Substitutions in a minibinder against a translational machinery protein

The target is a translational machinery protein from Alphaproteobacteria, possibly a single domain of it.

Target sequence: MSGHFHAVVWIDHHEARVFHFSASEADTIVVHPKDPVRHIHHKANSIGSGHASEDQEFLQNVTNALADAGAILVTGPANEKNVLVNHIAQHAPALKAKIQGVETLGHPTDGEVLALARKFFWEDHQEPPRVS

Starting binder sequence: SLRKLRRKLRKYERWFRAARRYASREDRREVRRKMRKARRLLRLGDERYEDEIELTLMEIFDILSPARQERREDLAARGLAGAAQ

Structure prediction before any mutation:
């Protein structure tokens, strides 16, 4: 009985925090990339571009964490949010259609991410007609 | 402000009329209940209820969101996107 229609993600190169939320509740999923550092001489001959594969795995795990949402806000401090959007566009185009915005947001608390997302989805920007 | 909340309720009432056939019976009942609550609180005209009214409207928005999306997808699939006003 759980699926929240709205989701927001905050993502940088170290982690993604995915929130599925309503006006009063939120569920949080944290996704981390594998260790990006190395490495090195594990199977050096078999490593073509292991960082690319690990980056895609991270982005795909974030995509999977968002998959049940009907409306998505993507946030983050730098370019990783754009990389995620491109990944979603290529690998989950139906989900791409549910992204309603991409916002820059420096290192926020979870509460700050949720407050931004709630404002984004619930704020009414329509102006009333002028009457004179 | 109460004026903005009244405007938002009227908008959600229009959204409900357009999308209710895409909502479950349970969801329609819940939306109607919450709309009655919001209308009642707004009629009091008392700013002390603004937070409660706003939460009620946000709950209505949450319940309507899937039905509104399904309506948009249905109209697009049938080539009637211009009728989605």
């Amino acid at each position: 009985m759980s699926g929240h229609f709205h989701a927001v993600v905050w993502i940088d190169h170290h982690e993604a925090r995915v929130f599925h939320f309503s006006a009063s509740e939120a569920d949080t999923i944290v996704v981390h990339p594998k260790d990006p550092v190395r490495h090195i001489h594990h199977k050096a001959n078999s490593i073509g571009s292991g960082h690319a594969s690990e980056d895609q795995e991270f982005l795909q795990n974030v995509t999977n964490a968002l998959a049940d949402a009907g409306a998505i806000l993507v946030t983050g401090p730098a370019n990783e949010k754009n990389v995620l959007v491109n990944h979603i566009a290529q690998h989950a185009p139906a989900l791409k259609a549910k992204i309603q915005g991409v916002e820059t947001l420096g290192h926020p608390t979870d509460g700050e991410v949720l407050a931004l997302a709630r404002k984004f989805f619930w704020e009414d920007h329509q102006e009333p007609p002028r009457v004179s | 402000s109460l004026r903005k909340l009244r405007r938002k309720l009227r908008k959600y009432e229009r959204w409900f009329r357009a999308a209710r056939r895409y909502a479950s019976r349970e969801d329609r009942r819940e939306v109607r209940r919450k709309m009655r609550k919001a209308r009642r609180l707004l009629r009091l005209g008392d700013e002390r209820y603004e937070d409660e009214i706003e939460l009620t409207l946000m709950e209505i928005f949450d319940i309507l969101s899937p039905a509104r999306q399904e309506r948009r997808e249905d109209l697009a699939a049938r080539g009637l996107a211009g009728a989605a006003q």

All structures and effects described here come from computational prediction, and none has been confirmed by experiment.

1. The first variant changed binder Leu5 to Phe, Glu54 to Lys and Gly82 to Ala. Predicted binding was stronger than for the starting design. Glu54 in helix 3 had made no lasting contact, whereas Lys54 lay against target Trp122 and formed a salt bridge with target Glu123. Positions 5 and 82 had no stable contact before or after. The charge reversal was the likeliest contributor, although it was not tested alone. This variant became the template, the best design so far and the basis for further substitutions.

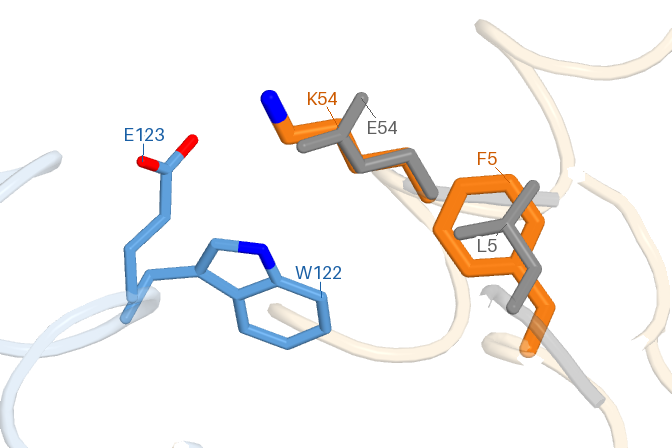
Glu54 to Lys and Leu5 to Phe near target Trp122 and Glu123, with old side chains gray, new ones orange and target residues blue. The close-ups each come from a single predicted structure, whose polar contacts are dashed; the text follows the consensus of the predictions, so the two can differ.

2. Changing Lys11 to Asn, Phe61 to Tyr and Asp62 to Leu made predicted binding much weaker. In the template, Phe61 had rested on target His6 and His125, while Asp62 had touched target Ser22 and hydrogen bonded to the backbone of Ala23. Leucine cannot make that bond, but the variant could not be placed reliably on the target, so the cause remained uncertain. The template was kept.

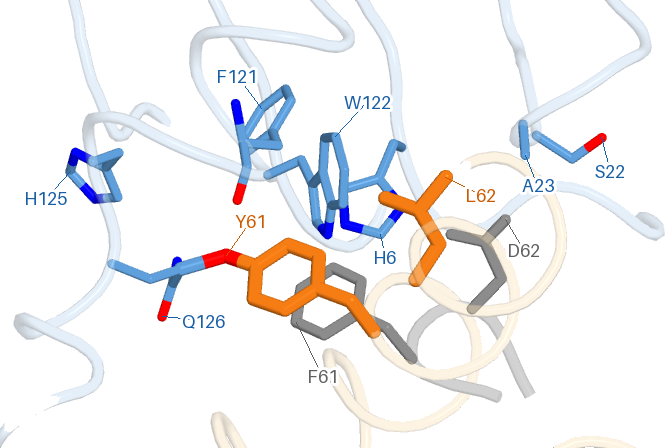
Phe61 to Tyr and Asp62 to Leu, with target His6, Ser22, Ala23 and His125.

3. Pro66 to Lys, in helix 3, gave much stronger predicted binding. Both side chains lay against target Phe5, and the differences appeared elsewhere. In helix 1, Lys11 gained a salt bridge and a backbone hydrogen bond with target Asp124, and Arg14 reached target Pro128. Phe61 lost target His125, and Gln69 lost its bond to target Gly70. Proline disrupts helical hydrogen bonding, so its removal may have let the binder sit better. This variant became the template.

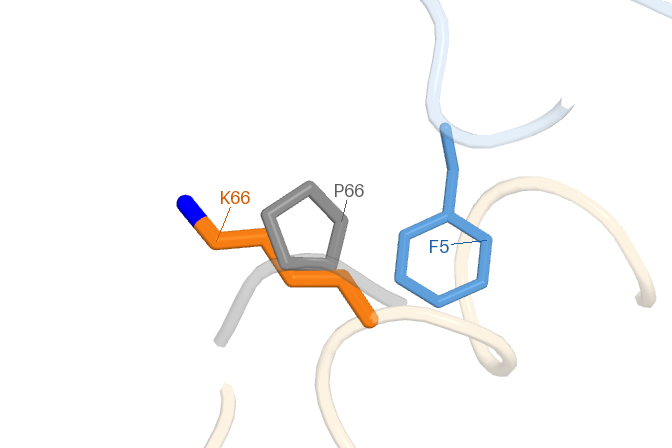
Pro66 to Lys beside target Phe5.

4. Glu59 to Gln, Phe61 to Met and Ser65 to His were together expected to help binding. Ser65 had reached only target Phe5. The larger His65 also touched target His6, Phe121 and Asp124, and hydrogen bonded to His6 and Asp124, suggesting that a polar ring suited this mixed aromatic and polar site. Met61 settled against target Phe121 and Trp122, while position 59 stayed peripheral. Binder Phe5 gained contact with Trp122, although the Lys11 salt bridge to Asp124 and the contacts of Arg71 and Arg72 with target Pro129 and Gln126 were lost. All three substitutions entered the template, their separate shares unresolved.

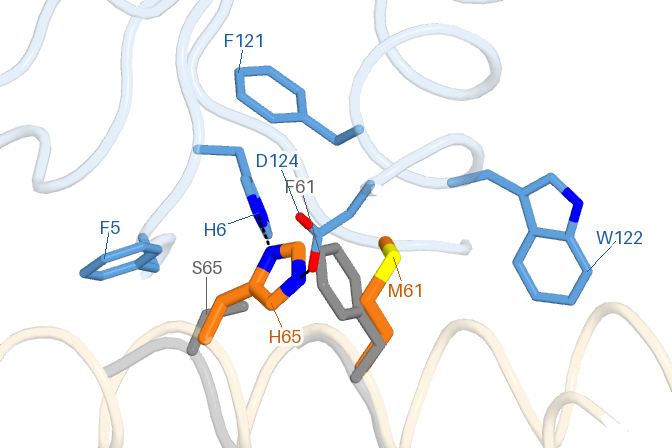
Ser65 to His and Phe61 to Met among target Phe5, His6, Phe121, Trp122 and Asp124.

5. With Leu57 to Asp, Met58 to Gln and Lys66 to Glu, predicted binding was far weaker. Leu57 and Met58 had covered target Trp122, with Met58 also reaching Ala23 and Arg118, and Lys66 had touched target Phe5. No dependable binding arrangement emerged. Polar groups probably made poor partners for the tryptophan ring, and the variant was dropped.

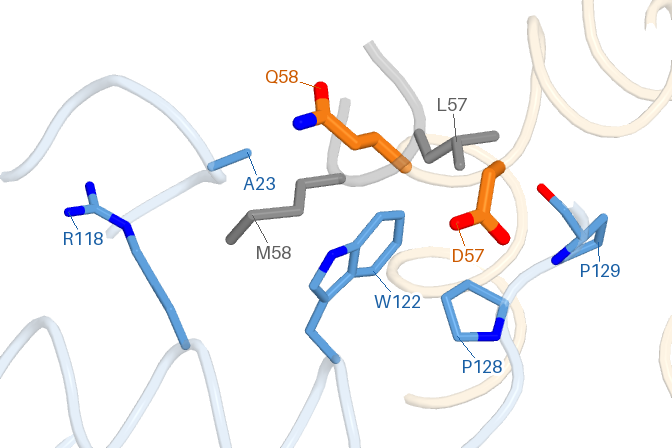
Met58 to Gln and Leu57 to Asp, with target Ala23, Arg118 and Trp122.

6. Tyr12 to Leu, in helix 1, was expected to hurt binding greatly. Tyr12 had only grazed target Trp122, and Leu12 only grazed His125, so direct contacts did not explain the loss. The binder moved, however, and Lys11 lost its hold on target Asp124, Gln126 and Pro128, despite new contacts by Lys8 and Arg68. The tyrosine may have helped position helix 1, and it was retained.

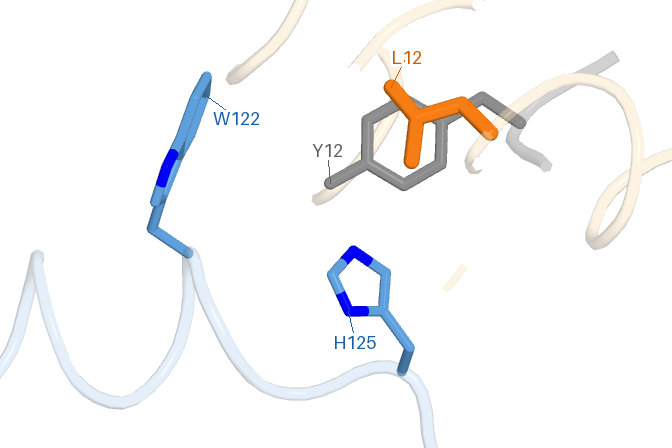
Tyr12 to Leu near target Trp122 and His125.

7. The next variant combined Lys11 to Tyr, Leu55 to Trp and Met58 to Glu. Its predicted binding fell far below the template's, and its placement was uncertain. Lys11 had hydrogen bonded to the backbone of target Asp124 and Gln126 and formed a salt bridge with Glu127, a combination tyrosine cannot supply. Added bulk beside target Ala23 at position 55, or a charge against Trp122 at 58, may also have mattered. None was carried forward.

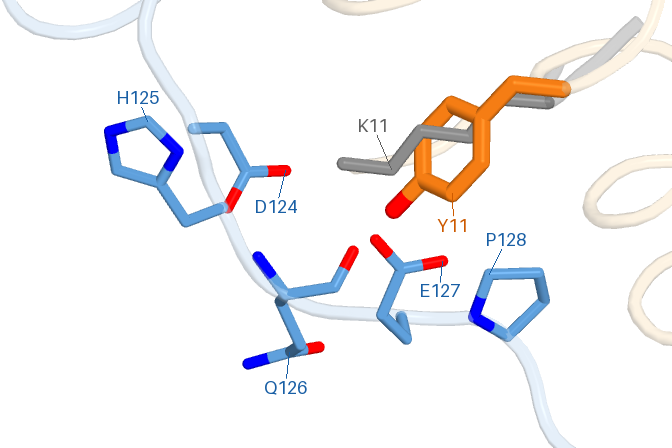
Lys11 to Tyr, overlaid on the template's pose, beside target Asp124 to Pro128.

8. Lys8 to Glu, Asp62 to Ala and Arg71 to Met sharply weakened predicted binding. Lys8 had lain along target Trp122 and bonded to its backbone, and Asp62 had bonded to target His6 and the Ala23 backbone. Arg71 had scarcely reached the target. The lost hydrogen bonding groups at 8 and 62 were plausible causes, but no reliable complex was available to show this. The template stood.

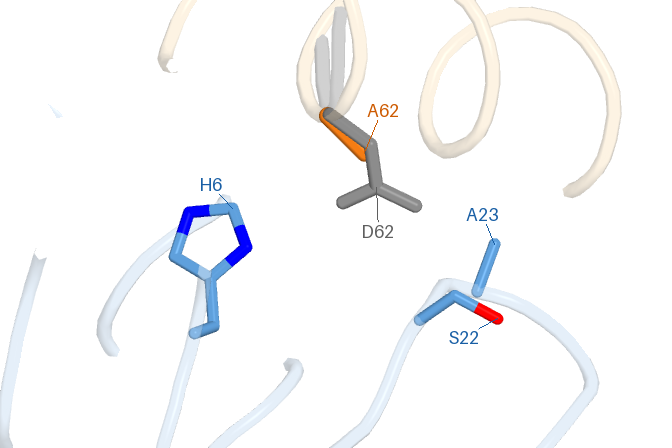
Asp62 to Ala, overlaid on the template's pose, with target His6, Ser22 and Ala23.

9. Trp15 to Glu, His65 to Phe and Gln69 to Tyr were expected to hurt badly, and the binder had no well-defined position. Trp15 had spread across the target loop from Gln126 to Pro129 and bonded to the Gln126 backbone. Glutamate lacks that broad surface, while phenylalanine at 65 keeps a ring but cannot make histidine's hydrogen bonds. Gln69 had touched target Phe5. Any of these changes could have contributed, and all were discarded.

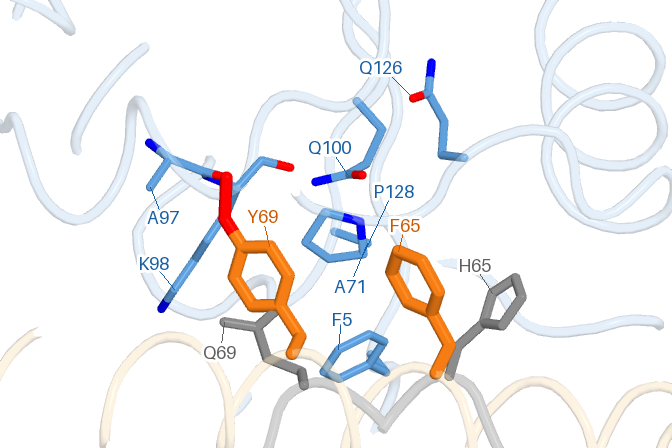
His65 to Phe and Gln69 to Tyr, with target Phe5, Gln126 and Pro128 among the residues drawn.

10. Three substitutions in helix 1, Phe5 to Leu, Arg14 to His and Arg17 to Tyr, left predicted binding much weaker. Leu5 still touched target Trp122, and Arg17 had been marginal. His14, however, kept neither the arginine's salt bridge to target Glu127 nor its contact with Pro128. The binder shifted, and Lys11 and Trp15 lost their bonds to the target backbone. A long cation at 14 may have helped secure this loop. The template was unchanged.

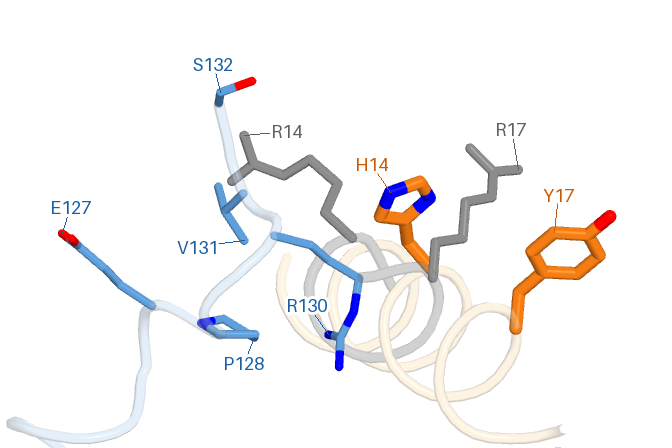
Arg14 to His and Arg17 to Tyr near target Glu127, Pro128 and Val131.

11. On its own, His65 to Glu made predicted binding far weaker. Glu65 kept only the contact with target Phe5, giving up His6, Phe121 and Asp124. The binder moved, and Lys11 lost its backbone bonds. Glutamate probably covered the aromatic residues poorly and was repelled by Asp124. Histidine was kept, now with direct evidence that this position mattered.

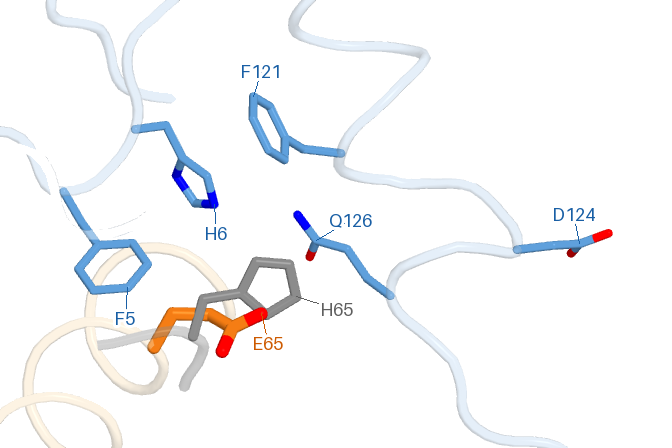
His65 to Glu among target Phe5, His6, Phe121 and Asp124.

12. Met58 to Phe, Met61 to Tyr and Asp62 to Leu produced a large drop in predicted binding. Phe58 kept the methionine's partners, and Tyr61 bonded to the backbone of target Phe121, but Leu62 lost the aspartate's hydrogen bonds. The binder shifted, taking its Phe5 and Lys8 off target Trp122. The rigid rings may have fitted less well, although Leu62 could have been sufficient cause. The variant was set aside.

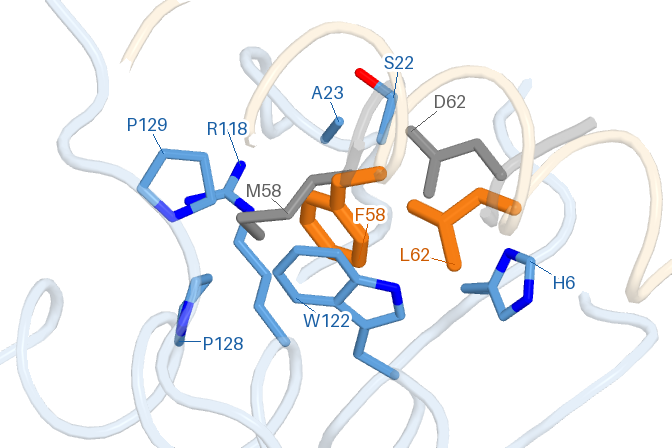
Met58 to Phe and Asp62 to Leu, with target His6, Ser22, Ala23, Arg118 and Trp122.

13. Arg68 to Phe alone was expected to hurt severely, and it left the binder without a credible placement. From helix 3, Arg68 had formed a salt bridge with target Asp124 and lain against Gln126. An uncharged ring presumably could not satisfy this polar site, so arginine stayed.

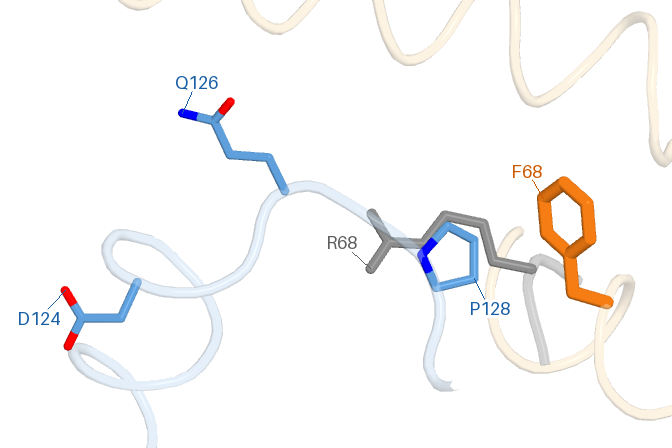
Arg68 to Phe near target Asp124, Gln126 and Pro128.

14. When Asp62 to Leu was tested by itself, predicted binding was much weaker. Leu62 touched target His6, Ser22 and Ala23 but made no hydrogen bonds, and the binder shifted, loosening Lys11 from the target loop. Filling the space was apparently no substitute for polar pairing. This substitution could therefore have accounted for much of the loss in variants 2 and 12. Aspartate was retained.

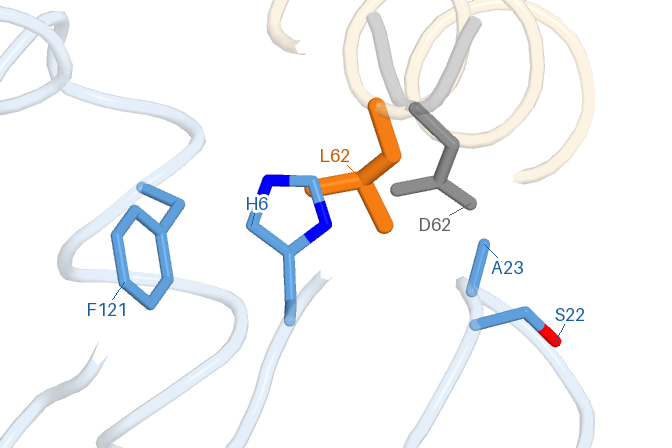
Asp62 to Leu beside target His6, Ser22 and Ala23.

15. Lys11 to Leu, Tyr12 to Asp and Ala18 to Met weakened predicted binding greatly, with no trustworthy complex. Leucine removed the amine that had engaged target Asp124, Gln126 and Glu127, and methionine added bulk where Ala18 had met target Pro129. Since replacing Tyr12 alone had already been costly, the loss could not be assigned to position 11. The template was kept.

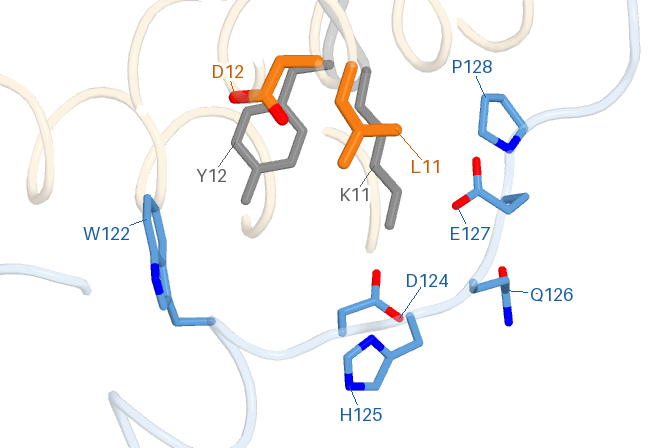
Lys11 to Leu and Tyr12 to Asp, overlaid on the template's pose, with target Trp122 and Asp124 to Pro128.

16. For Lys11 to Met, Lys54 to Phe and Met61 to Gln, predicted binding was again far weaker and the placement unreliable. Methionine resembles lysine in length but lacks its charge and hydrogen bond donors. Lys54 and Met61 had both rested on target Trp122, so both the loop contacts and the aromatic patch may have suffered. These substitutions were dropped.

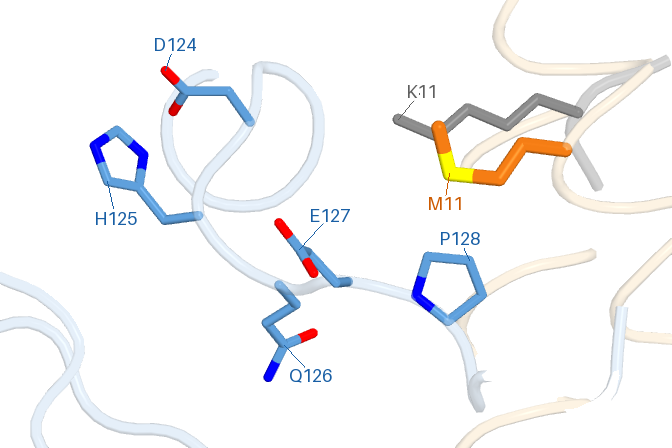
Lys11 to Met beside target Asp124 to Pro128.

17. Arg14 to Glu, Arg17 to Lys and Asp62 to Glu were expected to hurt binding, though not drastically. Glu14 lost contact with target Glu127 and Pro128, and Lys17 made no lasting contact. Glu62 kept the bond to the target Ala23 backbone and still touched His6, but no longer bonded to it. Keeping a carboxylate may explain why this variant fared better than those with leucine or alanine at 62. The template nevertheless remained ahead.

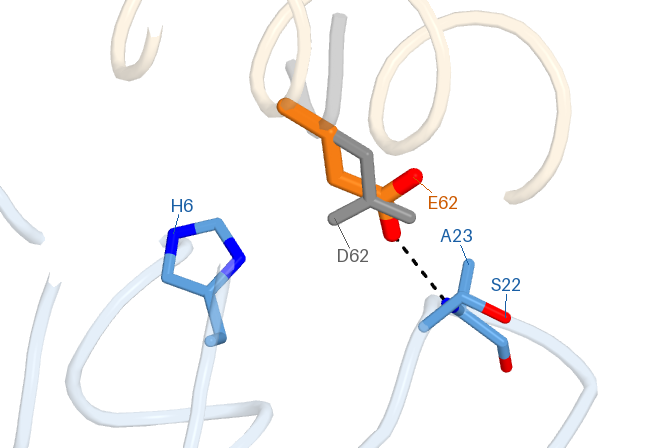
Asp62 to Glu with target His6, Ser22 and Ala23.

18. Lys54 to Glu, His65 to Ala and Lys66 to Pro made predicted binding much weaker. Glu54 left target Trp122, Ala65 reached only target Phe5, and Pro66 kept its contact with that same ring. Binder Phe5, Lys11 and Leu55 also lost contacts. The result was consistent with undoing earlier gains at all three positions, and the variant was not adopted.

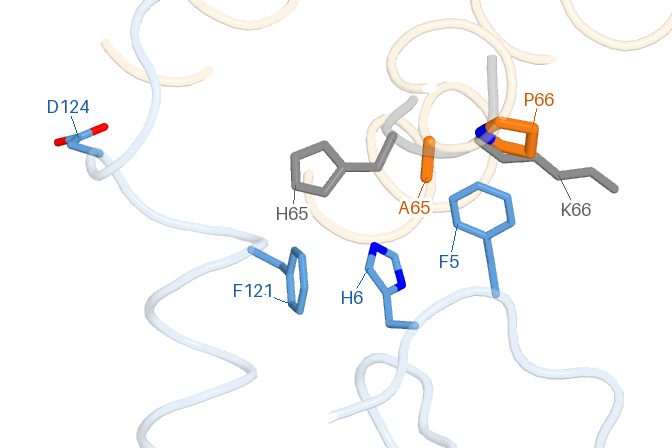
His65 to Ala and Lys66 to Pro, with target Phe5, His6, Phe121 and Asp124.

The best design overall was variant 4, with a confidently modelled interface and much stronger predicted binding than the start. It carried Leu5 to Phe, Glu54 to Lys, Glu59 to Gln, Phe61 to Met, Ser65 to His, Pro66 to Lys and Gly82 to Ala.

Final binder sequence: SLRKFRRKLRKYERWFRAARRYASREDRREVRRKMRKARRLLRLGDERYEDEIKLTLMQIMDILHKARQERREDLAARGLAAAAQ

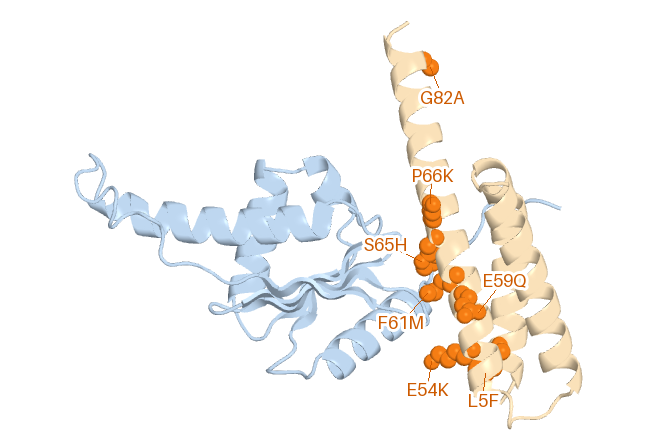
The whole final complex, with the target pale blue, the binder pale orange and side chains that differ from the start as orange spheres.

Against this target, the predictions favored binder helices 1 and 3 meeting around target Trp122. That ring and its neighbor Phe121 were covered by nonpolar surface from binder Phe5, Leu57, Met58 and Met61, together with Lys8 and Lys54. The target loop from Asp124 to Pro129 was matched by long cations at binder positions 11, 14 and 68 and the broad ring of Trp15. Near target His6, the predictions favored hydrogen bonding side chains: a short carboxylate at 62, also reaching the Ala23 backbone, and histidine at 65, also reaching Asp124.

The clearest things to avoid, each tested alone, were proline at 66, leucine at 12 or 62, glutamate at 65 and phenylalanine at 68. Evidence from combined substitutions was less certain, but it also argued against removing the positive charges facing the acidic loop or placing acidic side chains against target Trp122.